The starting design is a 90-residue minibinder that lays two helices across the strands and loops of its target, a heavy-metal-associated domain-containing protein from Hymenobacter.

Target sequence: MLLPDLEIFRTSLTCPVAAAALRERLLRGLPDGARVSFDLDDCDRVLRVHTPGRPLDVARVVATLRESGYLCEPLPD

Starting binder: NKKLTKEELKQYKRLYLISRIIRIILRSIAEKIYDKKLNKGKVSEEERRKILEEEKRVLEPIFEPSYAIMDLYYEAKKKMRKQKRKEAAQ

In silico complex, binder last:
């Protein structure tokens, strides 16, 4: 079973400073070459994470945001 | 202006899934090649660093086209959610 290497999340994040800090924290826990970005102008406050060719630990991403007090869940298909 | 259909979203997802398999295979091949070089006996720290930088340099242009496919699927998922939100509001 192949794990995803791209996931997008709806979040409750609104502060750009907090988003930048979370981006760096997420990158520290992801494989080399990972990319993390937030679209805070989006109605779902989308977080995009991709780890091309390596498994993405979706649960860890969710846990990281929730530990900081933010909503985080993968967007449904 | 055009609405994204469920069938179009499924097609973007299929392209992403195929590209993911290809990316996994390519990274596995690259790791075998570069792990073999790194495990070739007494490799100095300077030589190890050069091998790892070569791996990164070789893999980057191979993966760049697949990022476009990932972006297409990402944008399709976002567009579908915006459409569903607008439909629910009407």
């Amino acid at each position: 079973m192949l794990l995803p290497d791209l996931e997008i999340f709806r979040t409750s994040l609104t502060c750009p400073v907090a988003a930048a800090a979370l981006r760096e924290r997420l990158l520290r826990g992801l494989p080399d070459g990972a990319r993390v970005s937030f679209d805070l102008d989006d109605c779902d406050r989308v977080l995009r994470v991709h780890t091309p060719g390596r498994p993405l630990d979706v649960a860890r991403v969710v846990a990281t945001l929730r530990e900081s007090g933010y909503l985080c869940e993968p967007l449904p298909d | 202006n055009k609405k994204l259909t469920k069938e179009e979203l499924k097609q973007y997802k299929r392209l992403y899934l195929i590209s993911r398999i290809i990316r996994i295979i390519l990274r596995s091949i690259a790791e075998k090649i570069y792990d073999k070089k790194l495990n070739k006996g007494k490799v100095s720290e300077e030589e190890r660093r050069k091998i790892l930088e070569e791996e990164k340099r070789v893999l980057e242009p191979i993966f760049e086209p697949s990022y476009a496919i990932m972006d297409l699927y990402y944008e399709a998922k976002k567009k579908m959610r915006k459409q569903k939100r607008k439909e629910a509001a009407q």

Helix 1 runs past the target's N-terminal segment and its loop from Pro52 to Arg54. Helix 2 crosses the target's strands at Leu6, Ile8, Arg48 and His50, reaching the acidic loop around Cys43. All structures and binding outcomes here are computed estimates, and none has been measured.

## Round 1: Phe63

Binder Phe63, which rests against target Pro52, changes to Gln. Predicted binding is weaker, and the start remains the running best. The variant has no reliable pose, but a flexible polar amide probably covers the proline ring less well than an aromatic face does.

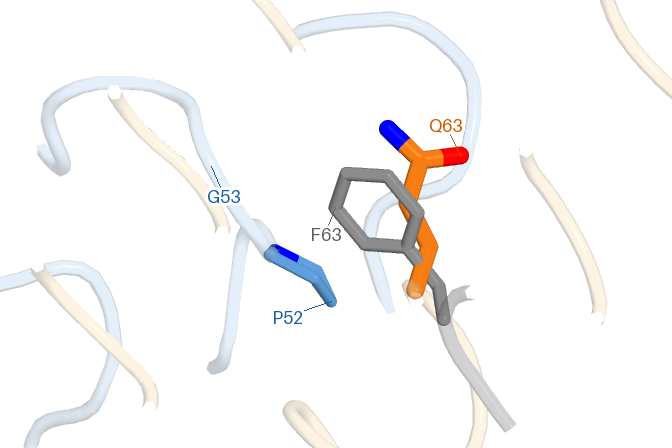
Phe63 to Gln, overlaid on the earlier pose near target Pro52 and Gly53, with the old side chain gray, the new one orange and target residues blue. These views use one predicted model apiece and draw its polar contacts as dashes; the description keeps to bonds found in a majority of the models.

## Round 2: Lys77

The replacement is Lys77 to Glu. This binder lysine forms salt bridges with target Glu7 and Asp77, touches Ile8 and hydrogen-bonds to the Leu75 backbone. The result is far weaker predicted binding, so Lys stays. No dependable pose emerges; the likely cause is an acid placed among acids.

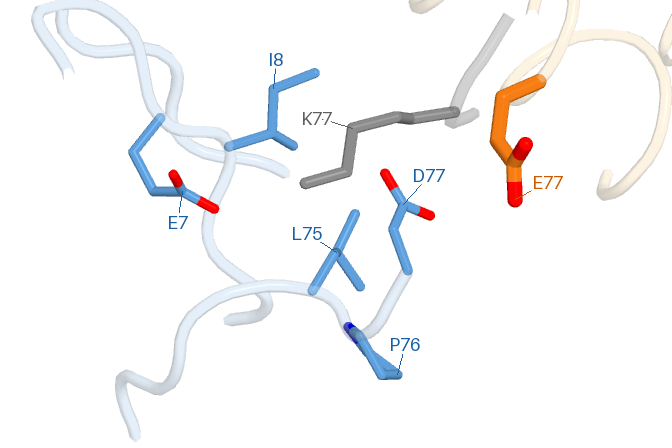
Lys77 to Glu, with target Glu7, Ile8, Leu75 and Asp77.

## Round 3: Glu31

Glu31 to Lys reverses the charge of a binder residue that pairs with target Arg54. Predicted binding becomes much weaker, and the replacement is dropped. The new contacts are uncertain, but lysine presumably turns attraction into repulsion where binder Arg27 already brings positive charge close to that arginine.

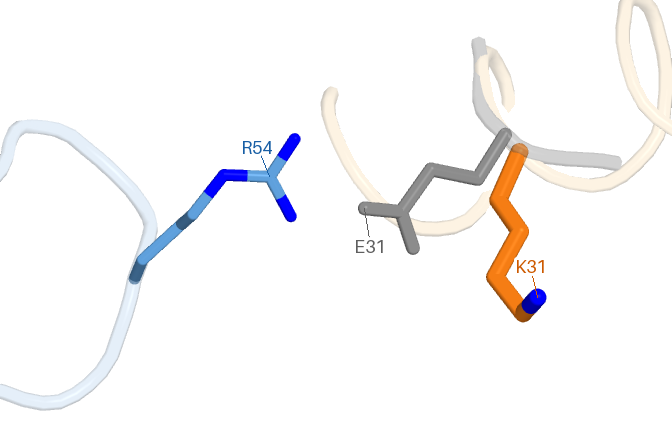
Glu31 to Lys, overlaid on the earlier pose beside target Arg54.

## Round 4: Met70 and Asp71

Met70 to Arg comes with Asp71 to Pro. The methionine lies against target Asp5, Leu6 and His50, while the aspartate pairs with target Arg48. Together they make predicted binding far weaker, and neither is kept. The variant cannot be placed with confidence. Proline may distort helix 2 as well as removing a charge, and arginine may suit the packing site poorly, but their effects cannot be separated.

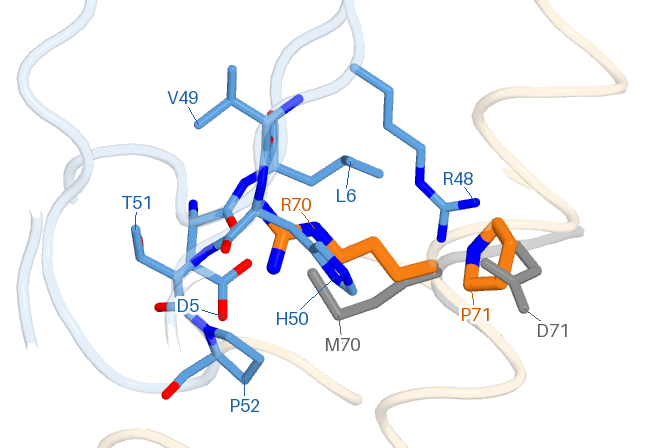
Met70 to Arg and Asp71 to Pro, overlaid on the earlier pose near target Asp5, Leu6, Arg48 and His50.

## Round 5: Arg23 and Met70

This round combines Arg23 to Ser with Met70 to Lys. The arginine pairs with target Asp5 and touches Pro52; the methionine covers target Asp5, Leu6 and His50. Predicted binding is weaker, leaving the running best unchanged. Ser23 only grazes target Asp5 and Gly53, and Lys70 bridges to Asp5 but gives up the methionine's packing. That lost packing may matter, though either replacement could be responsible.

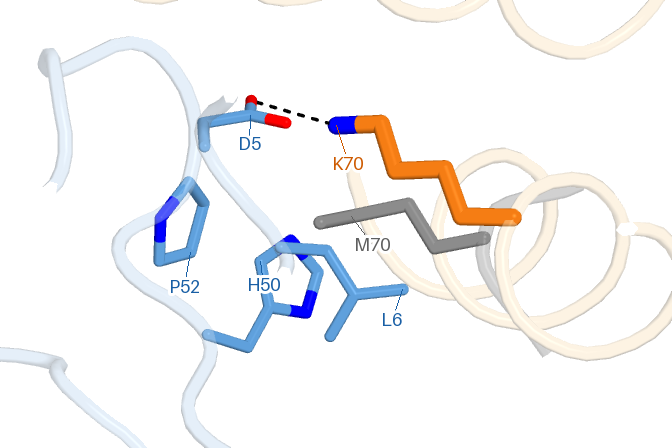
Met70 to Lys, with target Asp5, Leu6, His50 and Pro52.

## Round 6: Tyr74 and Arg85

Tyr74 to Arg is paired with Arg85 to Gln. The tyrosine sits on target Ile8, Val46 and Arg48, and the arginine touches target Cys43 and pairs with Asp44. With far weaker predicted binding, the pair is set aside. There is no trustworthy pose. A positive charge on a largely hydrophobic patch beside target Arg48 is a plausible cause, although it is not tested alone.

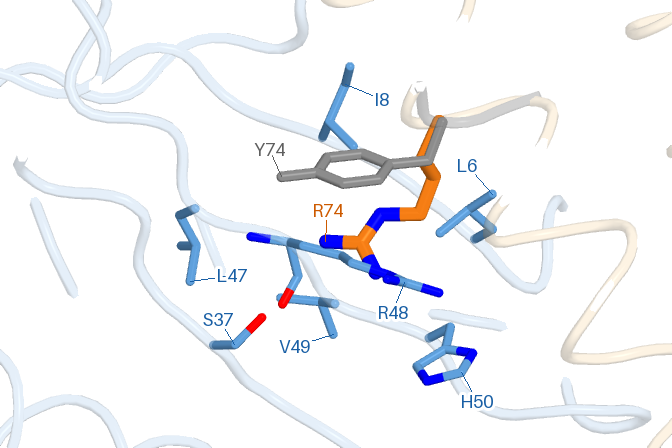
Tyr74 to Arg, overlaid on the earlier pose near target Leu6, Ile8, Arg48 and His50.

## Round 7: Lys82

Binder Lys82, the salt-bridge partner of target Asp42, changes to Tyr. Predicted binding is about the same, and Lys is retained. The ring leans on target Cys43, so new packing may offset the lost charge pair, or this peripheral position may contribute little.

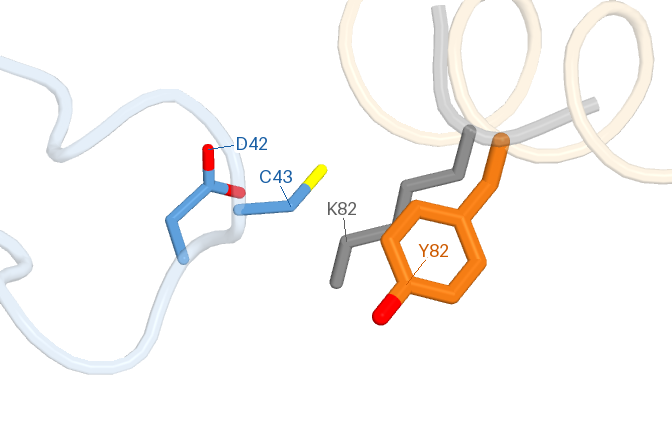
Lys82 to Tyr, with target Asp42 and Cys43.

## Round 8: Ile24 and Arg81

The replacements are Ile24 to Leu and Arg81 to Glu. The isoleucine touches target Leu2 and Gly53; the arginine pairs with target Asp44, touches Leu75 and lies near the like-charged Arg10. Predicted binding hardly moves, and neither is carried forward.

Leu24 keeps only target Gly53, while Glu81 pairs with target Arg10 and rests on Leu75 and Pro76. Binder Arg20 and Lys77 gain packing on target Leu3 and Leu75 respectively, and binder Arg85 leaves target Cys43. Gains and losses may simply cancel.

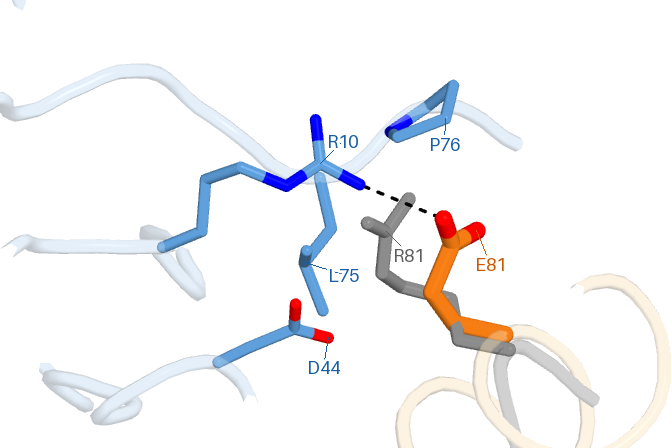
Arg81 to Glu, with target Arg10, Asp44, Leu75 and Pro76.

## Round 9: Glu31 and Lys78

Glu31 to Leu accompanies Lys78 to Ala. The original residues form salt bridges with target Arg54 and Asp39, respectively. Predicted binding is much weaker, so the start is still the running best. No pose is well supported, but neither new side chain can pair with a charge. The result fits a need for Glu31, as in round 3, while leaving the share of Lys78 unknown.

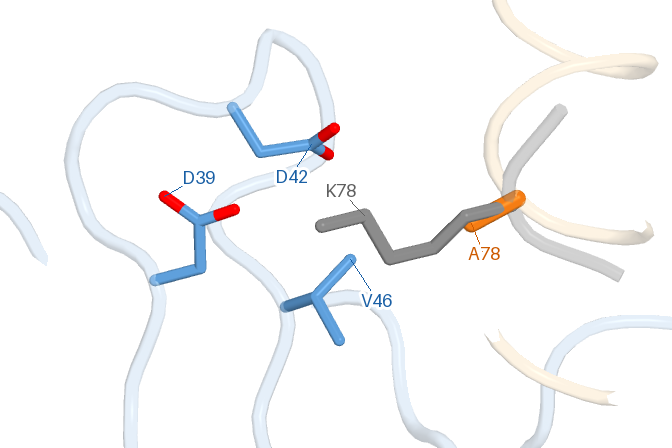
Lys78 to Ala, with target Asp39, Asp42 and Val46.

## Round 10: Ile24

Ile24 to Thr alters the binder residue lying against target Leu2 and Gly53. Predicted binding is stronger, and this variant becomes the running best. Thr24 keeps only the Leu2 contact, so the contacts do not explain the gain. A smaller, more polar side chain may be easier to accommodate between these loops.

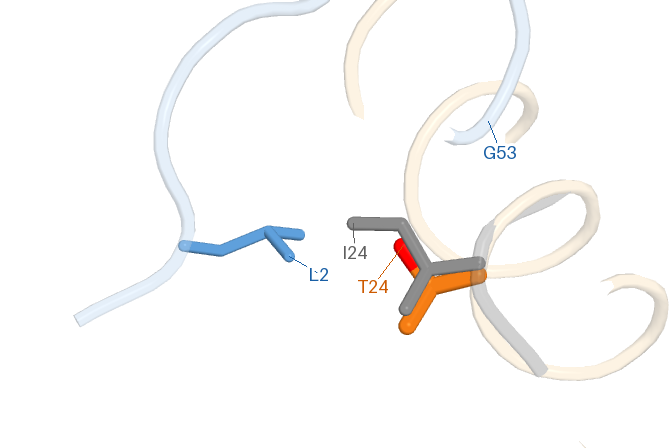
Ile24 to Thr, with target Leu2 and Gly53.

## Round 11: Met70 and Lys86

Met70 to Val and Lys86 to Glu are made together. The methionine contacts target Asp5, Leu6 and His50, whereas the lysine has no steady partner. The pair gives stronger predicted binding, and both join Thr24 in the running best.

Val70 holds target Leu6 and His50, binder Tyr67 now reaches His50 too, and Glu86 makes no lasting contact. Compact valine may leave room for the tyrosine while staying nonpolar, unlike the Arg and Lys tried earlier. The charge change at position 86 could also contribute.

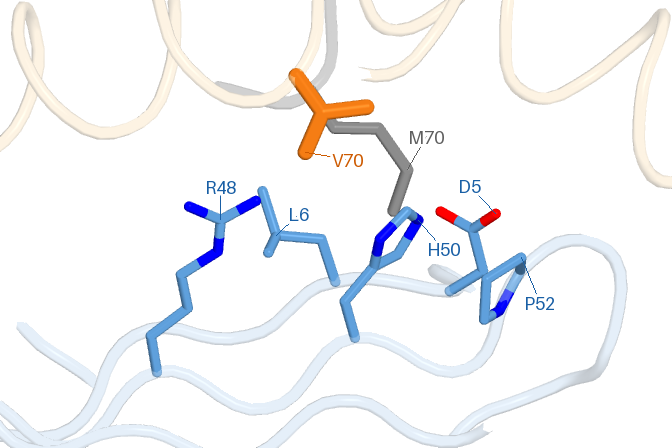
Met70 to Val, with target Asp5, Leu6, Arg48 and His50.

## Round 12: Lys56

Lys56 to Tyr replaces a binder residue that pairs with target Asp32 in the running best. Predicted binding comes out weaker, and Lys stays. Tyr56 lies on target Pro52 and Gly53. Farther along, binder Tyr73 trades packing on target Leu6 for a hydrogen bond to Asp77, and binder Tyr74 loses target Val46. The new contacts apparently do not repay the lost salt bridge and strand packing.

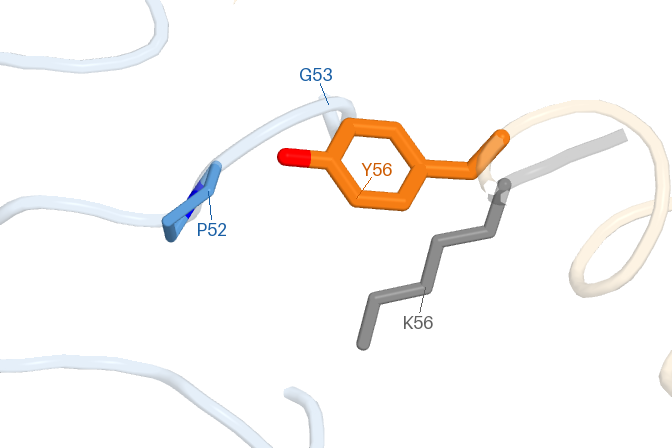
Lys56 to Tyr near target Pro52 and Gly53, with the old binder overlaid on the new pose.

## Round 13: Ala30

Binder Ala30, which has no steady contact with the target, changes to Val. Stronger predicted binding carries Val30 into the running best. The valine has no steady contact either, but binder Arg23 gains target Gly53, Arg27 hydrogen-bonds to the backbone of target Asp32, and Phe63 touches that same aspartate.

Binder Lys77 and Lys78 lose packing on target Ile8 and Val46, while binder Arg81 no longer sits near target Arg10. The effect is probably indirect, perhaps a small shift in how the helices settle.

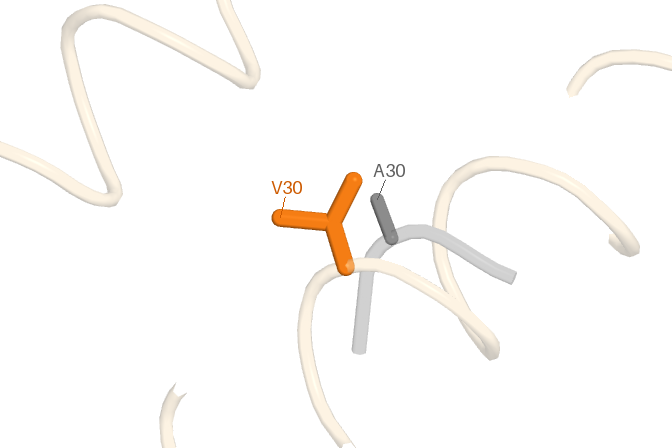
Ala30 to Val, with no target residue close enough to draw.

## Round 14: Ile21

Ile21 to Arg changes a binder side chain resting on target Leu2. There is little difference in predicted binding, so Ile remains. Arginine touches Leu2 as well, suggesting that its hydrocarbon stem can do the same job.

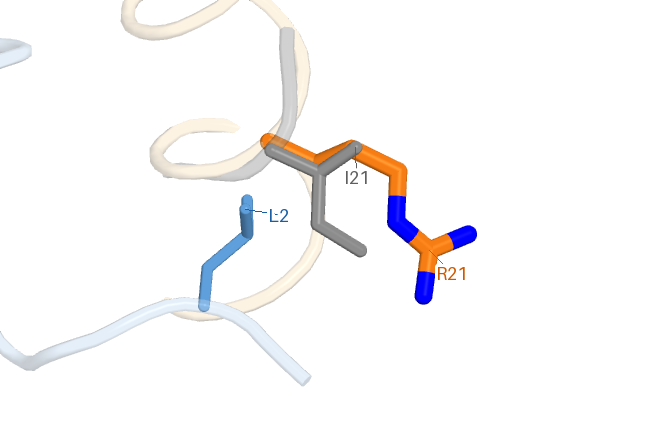
Ile21 to Arg, beside target Leu2.

## Round 15: Tyr73

Binder Tyr73, which lies against target Leu6, changes to Arg. Predicted binding is weaker, and the tyrosine is kept. Arg73 leaves Leu6 for a salt bridge with target Asp77, against which binder Lys77 now also packs. As in round 12, covering Leu6 seems worth more than another polar link to Asp77.

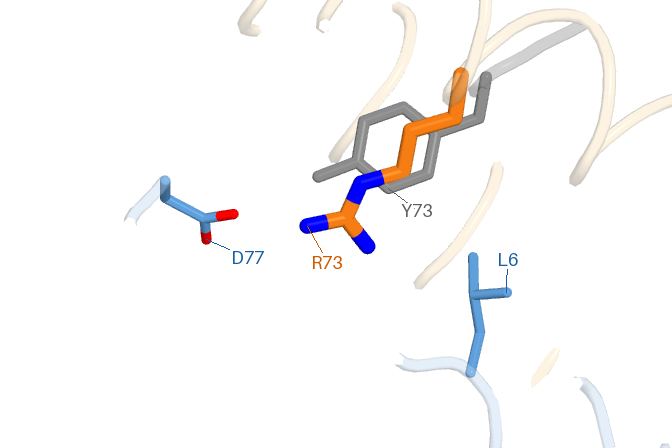
Tyr73 to Arg, with target Leu6 and Asp77.

## Round 16: Arg23

Arg23 to Thr replaces a binder residue that pairs with target Asp5 and touches Pro52 and Gly53. Predicted binding is stronger, making this the running best. Thr23 keeps the loop packing without the salt bridge. Binder Thr24 gains target Gly53, Ser66 hydrogen-bonds to target His50 and Lys77 regains target Ile8, while Phe63 loses target Asp32.

A short, branched side chain may let the surfaces fit more closely. Serine in round 5 lacks threonine's methyl group and scarcely reaches the loop, though Lys70 clouds that comparison.

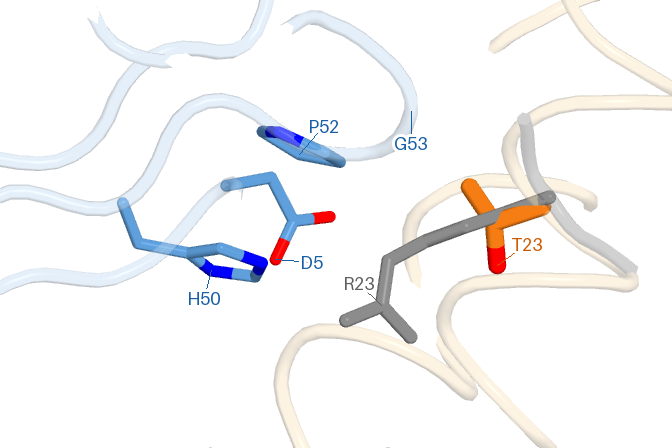
Arg23 to Thr, with target Asp5, His50, Pro52 and Gly53.

## Round 17: Arg85

Binder Arg85, now touching only target Cys43, changes to Phe. Predicted binding stays roughly level, and the replacement is not adopted. The ring just brushes Cys43, binder Arg81 gains a salt bridge with target Asp44, and binder Arg20 loses packing on target Leu2. This end of helix 2 appears tolerant.

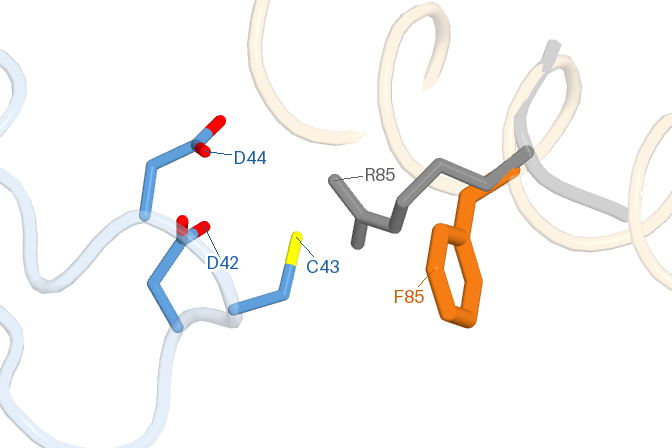
Arg85 to Phe, with target Asp42, Cys43 and Asp44.

## The overall best and its interface

The overall best is the round 16 design, which carries Arg23 to Thr, Ile24 to Thr, Ala30 to Val, Met70 to Val and Lys86 to Glu. Its predicted binding is far stronger than that of the start, and its interface is modelled with confidence.

Final binder: NKKLTKEELKQYKRLYLISRIITTILRSIVEKIYDKKLNKGKVSEEERRKILEEEKRVLEPIFEPSYAIVDLYYEAKKKMRKQKREEAAQ

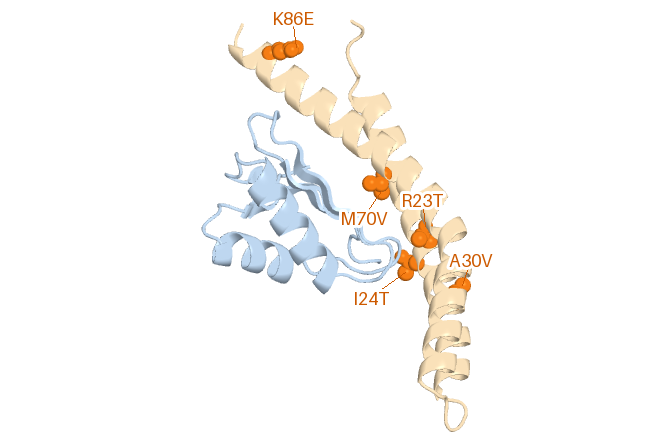
The final complex, with the target pale blue, the binder pale orange and side chains that differ from the start as orange spheres.

The predictions favor nonpolar and aromatic cover across the target's strands: binder Val70 over target Leu6 and His50, Tyr73 on target Leu6, and Tyr74 over target Ile8, Val46 and Arg48. The evidence at positions 70 and 74 comes only from paired replacements. Around target Pro52 and Gly53, they favor an aromatic ring at binder position 63 and compact threonines at 23 and 24, with Val30 probably helping indirectly.

The clearest charge preferences are an acid at binder position 31 facing target Arg54 and a base at 77 facing target Asp77. Binder Lys56 is preferred to Tyr, and Asp71 and Lys78 look worth keeping, though neither is tested alone. Binder positions 21, 82 and 85 accept some variation. The predictions argue against reversing the charges at 31 and 77, trading strand packing for positive side chains and, less certainly, placing proline within helix 2.